A nanobody against a Salipiger aestuarii repeat protein

The starting design is a nanobody that sits across the strands and neighbouring loops of a TIGR01451 family repeat protein from Salipiger aestuarii.

Target: MPTKHDIPDYRHGETLQLSVTLSNDGGPVTSGTVVFRAGQRGQAALVELPLTHAGSGLWTLDANASALAPLTSGAVFGYEIWETASARVFLTGELRVNRSLSVPT

Starting nanobody: QVQLVESGGGLVQAGGSLRLSCAASGSSSLFIRMGWYRQAPGKQRDFLAVITDTGSAHYADSVKGRFTISRDNAKNTAYLQMNSLKVEDTAVYYCAAKLPFTEDPEYWGQGTQVTVSS

Here is the predicted structure of the unmutated complex.
Amino acid sequence: MPTKHDIPDYRHGETLQLSVTLSNDGGPVTSGTVVFRAGQRGQAALVELPLTHAGSGLWTLDANASALAPLTSGAVFGYEIWETASARVFLTGELRVNRSLSVPT
Amino acid sequence: QVQLVESGGGLVQAGGSLRLSCAASGSSSLFIRMGWYRQAPGKQRDFLAVITDTGSAHYADSVKGRFTISRDNAKNTAYLQMNSLKVEDTAVYYCAAKLPFTEDPEYWGQGTQVTVSS
Repeated sequence: MPTKHDIPDYRHGETLQLSVTLSNDGGPVTSGTVVFRAGQRGQAALVELPLTHAGSGLWTLDANASALAPLTSGAVFGYEIWETASARVFLTGELRVNRSLSVPT
Repeated sequence: QVQLVESGGGLVQAGGSLRLSCAASGSSSLFIRMGWYRQAPGKQRDFLAVITDTGSAHYADSVKGRFTISRDNAKNTAYLQMNSLKVEDTAVYYCAAKLPFTEDPEYWGQGTQVTVSS
């Protein structure tokens, strides 16, 4: 069963930084392709972004604002983190996108 | 109610081909991914292939180059083209599908038997 983990406060227009430690029956997940996907309930994915392995099963996402632009402010999206070579889902949750308090010039 | 039904299994000689189908009913939503798995008697269920809603396909190393997954979103159906079949491919083949970003578990079909004879 994948771990549920909600992201309660992502501000639209900012970077999203996530770190997760992934393991399976053989120990830390240290290779392969690990992907973050997000979208509205019942809809196709709006975002698909790869994670980078940083060692010993630690995987990071450092997504800039343009990669996340389709996730509109004021909404809650579903997301998942999964490994493509096994179709295993490690994390699922909700991502709440809040309005940015700063307007870019 | 979402239901998945596999078809296309059967008996085939080694070196032959089969095309499996997985028809989904009971949902108007596109599945965020559809996949194929297999289980031989006394063994764990093995992942084979998965295809996403955007058409990206991914394969287990054991079947790369021999199996091809595809989907027809208008029919809510996934396909597995299996070529160059080997005796060790003998198993019950299962389809699985996931609704987009819901808390529902994956849906599973009841399976179709594939038997590869030498």

Nothing here is measured: all structures and outcomes come from computational prediction. Numbering is sequential along each chain, with no antibody scheme.

The binder's Arg33 (CDR1), Asp53 (CDR2) and Glu103 (CDR3) form salt bridges with target Glu80, Arg37 and Lys4, respectively. Its Val50 and Thr52 lie against target Trp82, while framework Phe47 covers the target's Ala85 to Ala87. Each mutant is compared with the baseline, the best design so far.

1. Phe101Glu/Thr102Trp changes CDR3, where Phe101 rests on target Arg37 to Gln40, Ala45, Gly78 and Tyr79, and Thr102 grazes Arg41 and Gly42. Predicted binding is about equivalent, so the baseline stays. Glu101 makes little contact, but Trp102 takes over most of the phenylalanine's patch and hydrogen-bonds to the target's Gly39 backbone. One large ring apparently substitutes for another.

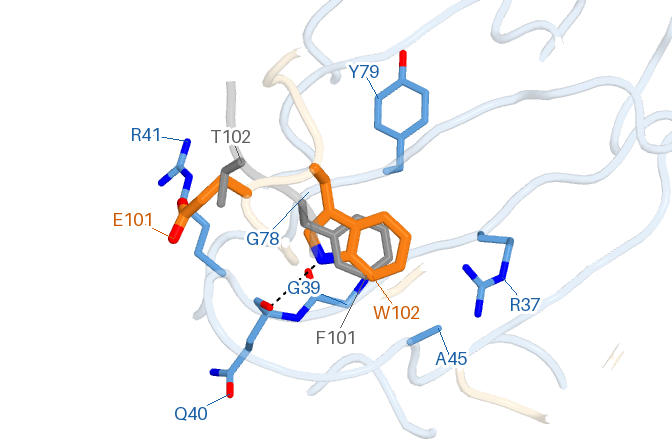
Phe101Glu/Thr102Trp near target Arg37, Gly39 and Tyr79, with old side chains gray, new ones orange and target residues blue. Each close-up shows one of several predicted models, with close polar atoms joined by dashes; the description keeps to bonds found in a majority of the models.

2. Asp53Glu lengthens the CDR2 acid that pairs with target Arg37, touches Ala44 and hydrogen-bonds to the Ala45 backbone. I expect stronger binding, and this becomes the baseline. Glu53 keeps those contacts; binder Phe31 gains target Gln43 and Ala44, while binder Ile32 loses a backbone bond to Arg37. The extra reach may let the loops settle more comfortably.

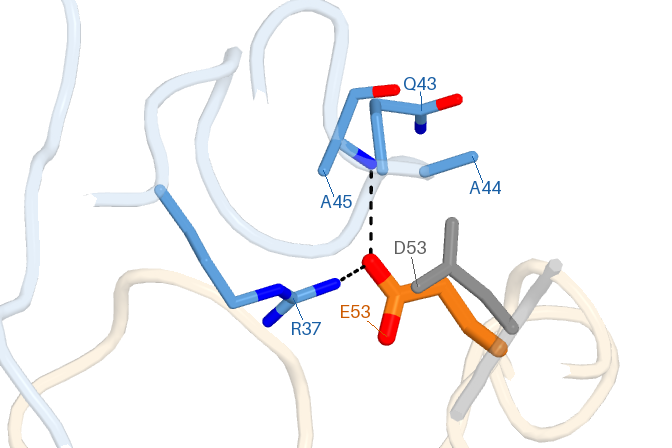
Asp53Glu beside target Arg37, Ala44 and Ala45.

3. Thr54Lys/Phe101Asp replaces a CDR2 threonine that brushes target Arg37, Ala44, Ala45 and Glu48, along with the ring over Gly39 and Gly78. The model indicates a far weaker interface. No reliable pose emerges. Losing the ring without a substitute is a plausible cause, though the lysine may contribute.

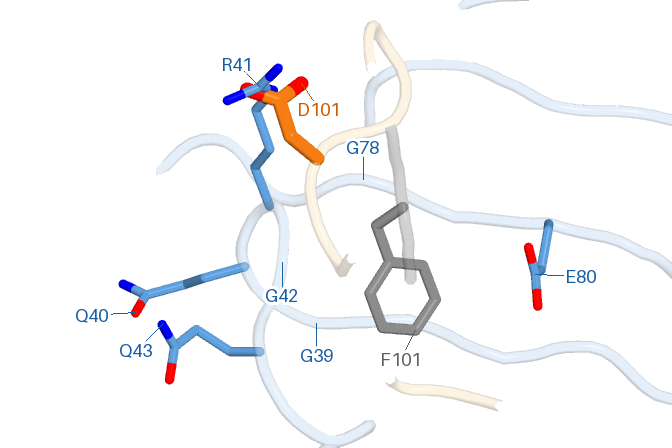
Phe101Asp overlaid on the earlier pose, near target Gly39, Gly78 and Glu80.

4. Arg33His/Glu103Tyr alters the residues paired with target Glu80 and Lys4; Arg33 also leans on Trp82. The mutant should bind less tightly than the baseline. His33 keeps Trp82 and hydrogen-bonds to Glu80, while Tyr103 meets target Lys4, Thr92 and Gly93 and hydrogen-bonds to Asp6. These contacts probably cannot repay the lost salt bridges.

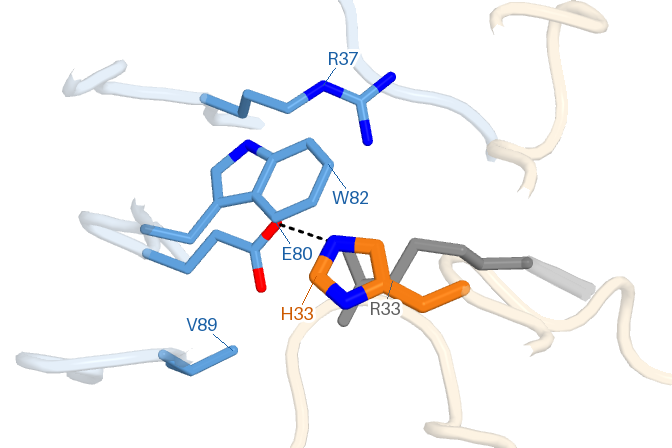
Arg33His beside target Arg37, Glu80 and Trp82.

5. Phe101Met puts a flexible hydrophobic chain in place of the ring spanning target Arg37 to Gln40 and Gly78 to Glu80. It appears severely detrimental to predicted binding. The model cannot place the binder with confidence, suggesting that this glycine-rich patch needs a broad, flat partner as well as hydrophobicity.

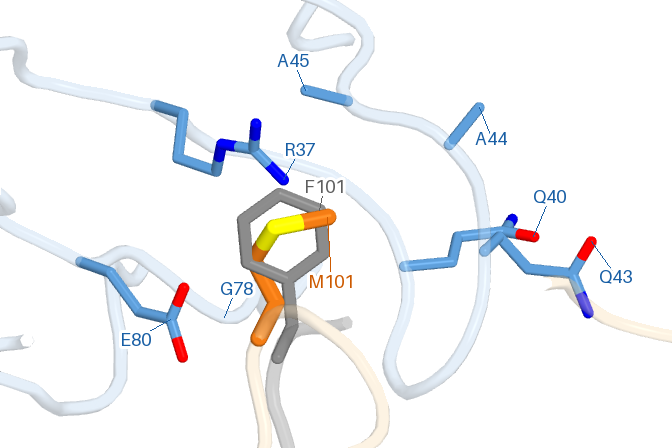
Phe101Met near target Arg37, Ala45 and Gly78.

6. Val50Phe/Pro100Ser changes a CDR2 valine touching target Trp82 and Ala87, and a CDR3 proline that contacts Gln43 and bonds to Gly42 backbone to backbone. The prediction is worse than the baseline. The pose shifts: Phe50 keeps the valine's partners, Ser100 only skims target Arg41, and binder Leu30 takes over Gly42 to Ala44. Binder Arg33 loses Trp82, perhaps through crowding by the new ring.

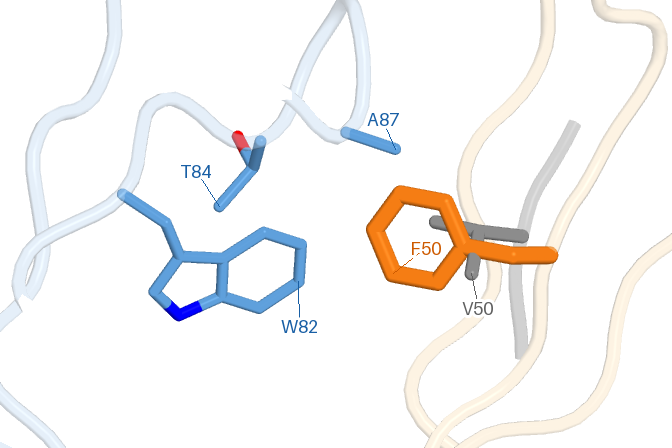
Val50Phe beside target Trp82, Thr84 and Ala87.

7. Phe101Met/Thr102Ser replaces the ring over target Gly39 and Gly78 and trims its neighbour, which touches Arg41. I expect much weaker binding. Again there is no dependable pose, and serine seems unable to cover for the missing ring as tryptophan did.

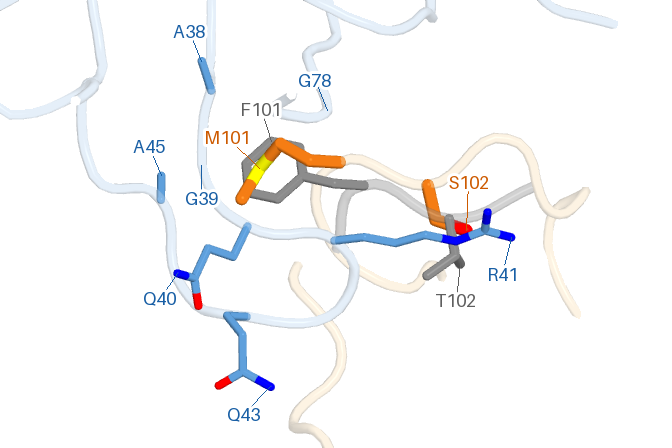
Phe101Met/Thr102Ser near target Gly39, Arg41 and Gly78.

8. Phe101Gln offers an amide to the target strands around Gly39 and Tyr79, where the phenyl ring lies. The modelled interface is far weaker. The binder finds no settled position, presumably because a slender polar chain cannot bury that surface.

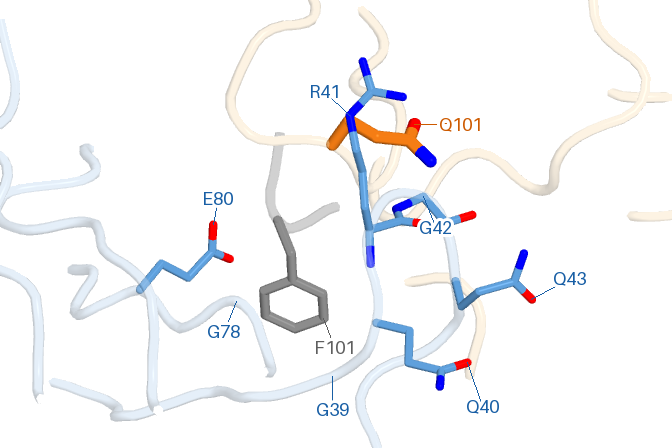
Phe101Gln overlaid on the earlier pose, near target Gly39, Gln40 and Gly78.

9. Phe31Pro replaces the CDR1 ring resting on target Gln43 and Ala44. This mutant should bind much less tightly. Pro31 has no lasting contact, binder Phe47 loses target Ala85 and Ser86, and binder Phe101 loses Gln40. Such scattered losses suggest that proline distorts the loop and disturbs the overall fit.

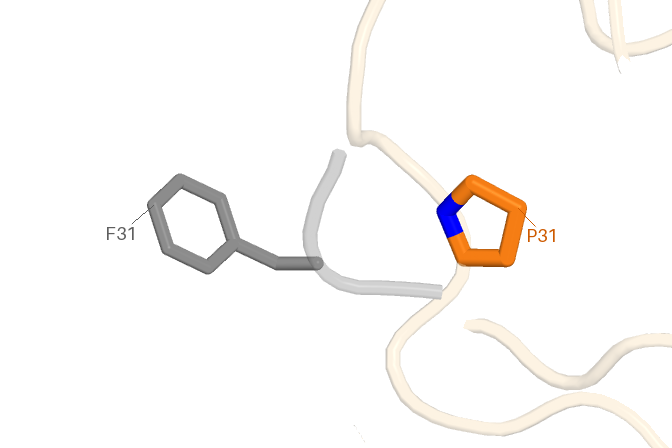
Phe31Pro with the old binder overlaid on the new pose, and no target residue near enough to draw.

10. Phe31Leu/Arg33Tyr changes the CDR1 residues that meet target Gln43 and Ala44, and Glu80 and Trp82, respectively. The pair looks highly damaging to predicted binding. Leu31 makes no stable contact and Tyr33 just brushes Trp82. The lost Glu80 salt bridge is a likely factor, though either mutation could be responsible.

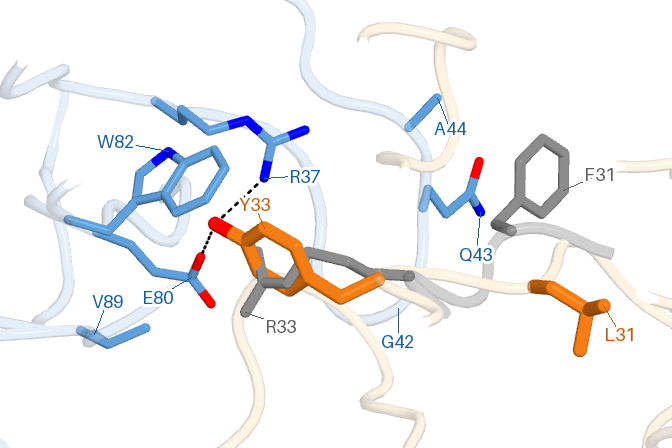
Phe31Leu/Arg33Tyr near target Gln43, Ala44, Glu80 and Trp82.

11. Val50Tyr enlarges the small side chain against target Trp82 and Ala87. The computed result is far worse than the baseline. Tyr50 keeps both and adds a hydrogen bond to the target's Thr84 backbone, but binder His58 loses Trp82. As with phenylalanine, a ring here seems to crowd its neighbours off the tryptophan.

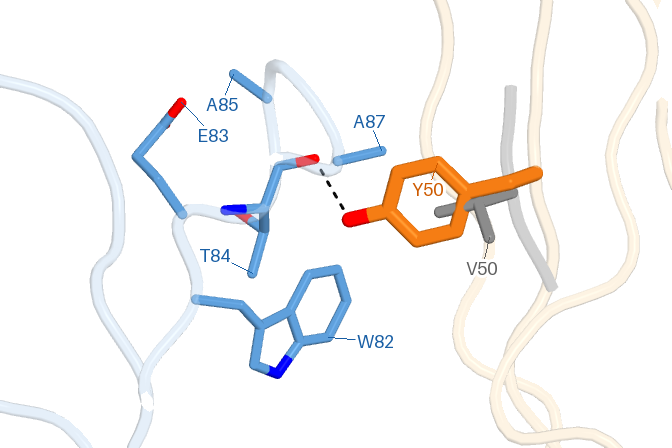
Val50Tyr beside target Trp82, Thr84 and Ala87.

12. His58Val/Glu103Met replaces the CDR2 histidine on target Trp82 and Thr84 and the acid paired with Lys4. I expect binding to weaken sharply. No trustworthy pose results. Giving up a ring contact and a salt bridge together may be too costly, but their shares cannot be separated.

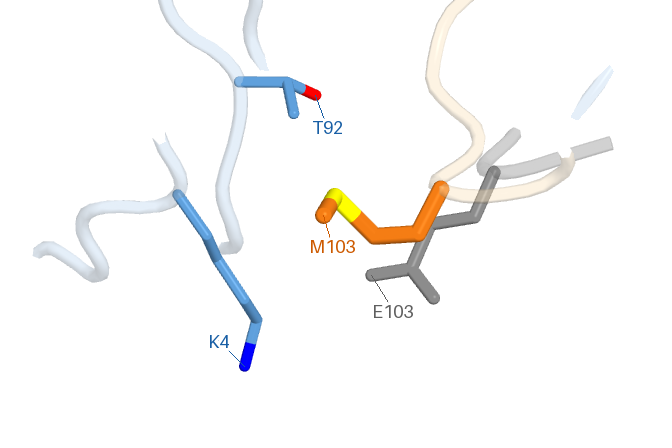
Glu103Met near target Lys4 and Thr92.

13. Glu53Asp/His58Asn shortens the acid paired with target Arg37 and replaces the ring touching Trp82 and Thr84. The model points to a much weaker interface. Asp53 keeps its partners, but Asn58 reaches only Thr84, and binder Phe31 leaves target Gln43 and Ala44. Undoing the earlier gain and uncovering part of Trp82 probably both matter.

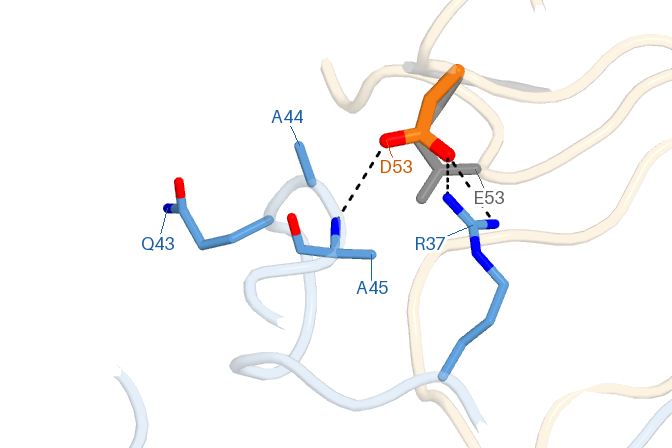
Glu53Asp beside target Arg37, Ala44 and Ala45.

14. Thr102Arg puts a positive charge on a CDR3 residue that touches target Arg41. The mutant should bind more weakly. Arg102 still contacts Arg41, while binder Phe31 loses target Gln43 and Ala44, and binder His58 loses Trp82. Repulsion between the arginines may unsettle the fit.

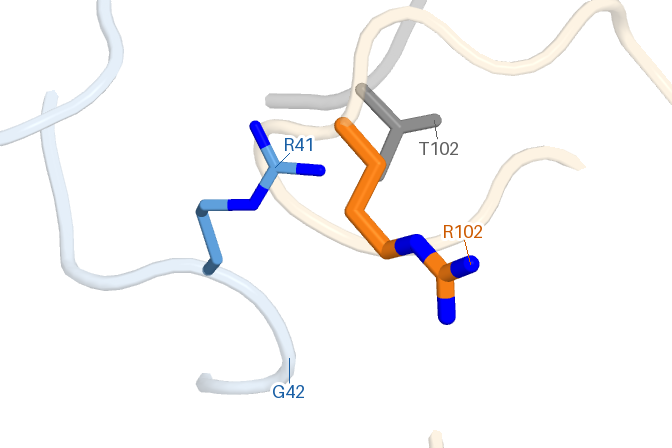
Thr102Arg near target Arg41 and Gly42.

15. His58Tyr/Leu99Ile changes the ring on target Trp82 and Thr84 and a CDR3 leucine grazing Gly42. The pair appears beneficial to predicted binding and becomes the baseline. Both residues keep their partners, and binder Pro100 loses target Gln43. Tyrosine may cover Trp82 better, but the contacts neither explain the gain nor assign it to one mutation.

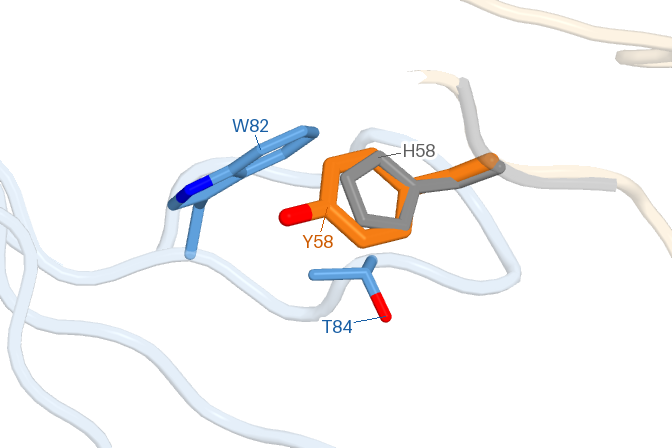
His58Tyr beside target Trp82 and Thr84.

16. Pro100Ser/Glu106Asp changes the proline whose backbone bonds to target Gly42 and a CDR3 acid with no lasting contact. The prediction improves, and both mutations join the baseline. Ser100 rests on target Arg41, while Asp106 stays clear. Binder Leu30 bonds to the Gly42 backbone and replaces Phe31 on target Gln43 and Ala44. The similar rearrangement in mutant 6 suggests that serine permits it and that Phe50 was the liability there, though neither is isolated.

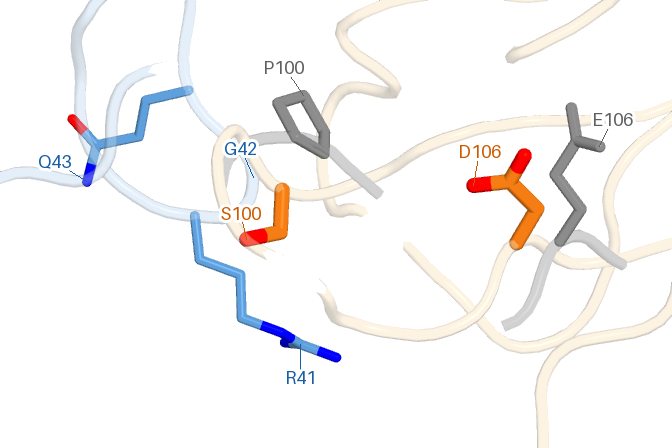
Pro100Ser/Glu106Asp, with target Arg41, Gly42 and Gln43.

17. Arg33Asn/Phe101His replaces the arginine on target Glu80 and Trp82 and the ring over Gly39 and Gly78. I expect far weaker binding. The pose becomes uncertain. Asparagine cannot form the salt bridge, and histidine may be too small and polar for the patch; either could account for this.

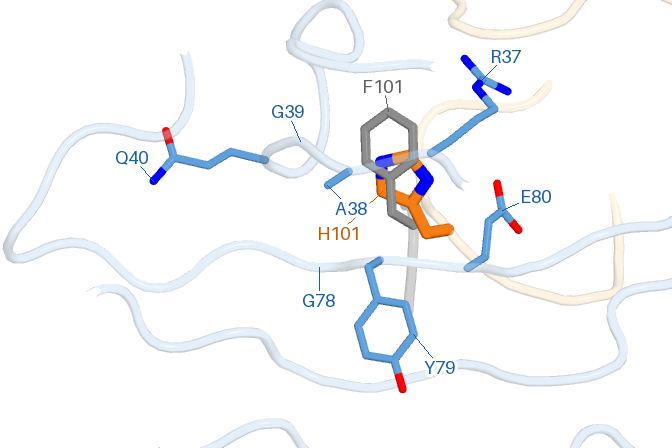
Phe101His near target Arg37, Gly39 and Tyr79.

18. Arg33Phe puts a ring in place of the charge that pairs with target Glu80, lies on Trp82 and sits near Arg37. The modelled interface weakens drastically. No convincing pose remains. This single change suggests that the salt bridge outweighs any repulsion from target Arg37.

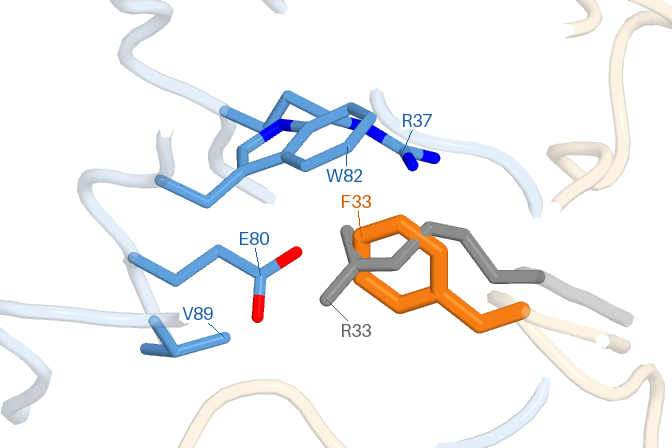
Arg33Phe near target Arg37, Glu80 and Trp82.

The best design is mutant 16, carrying Asp53Glu/His58Tyr/Leu99Ile/Pro100Ser/Glu106Asp. It is predicted to bind far better than the start, with a confidently modelled interface.

Final nanobody: QVQLVESGGGLVQAGGSLRLSCAASGSSSLFIRMGWYRQAPGKQRDFLAVITETGSAYYADSVKGRFTISRDNAKNTAYLQMNSLKVEDTAVYYCAAKISFTEDPDYWGQGTQVTVSS

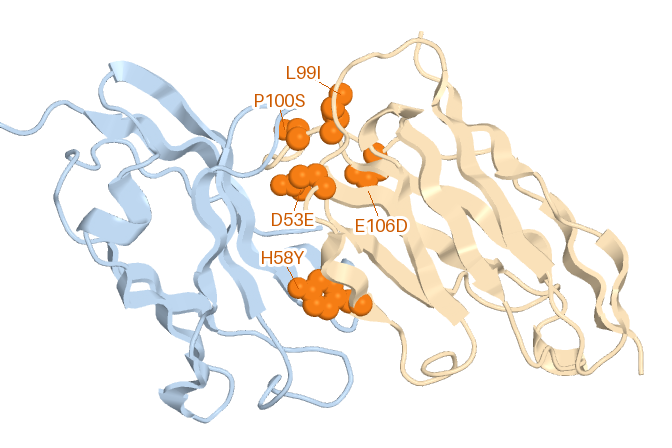
The final complex, with the target pale blue, the binder pale orange and side chains that differ from the start as orange spheres.

The predictions favor a large aromatic ring from CDR3 on the target patch around Gly39, Gly78 and Tyr79, supplied by Phe101 or, in one mutant, Trp102. They favor arginine at binder position 33 for target Glu80, and glutamate over aspartate at 53 for target Arg37. Around target Trp82, they prefer compact Val50 and a ring at 58, with tyrosine in the best design. The target's Gly42 to Ala44 loop suits backbone hydrogen bonds and hydrophobic cover from binder Leu30 or Phe31. Keeping Glu103 near target Lys4 looks prudent, though it was never changed alone. The changes to avoid, on these predictions, are losing the CDR3 ring or Arg33, a bulky ring at 50, proline at 31, and arginine at 102 beside target Arg41.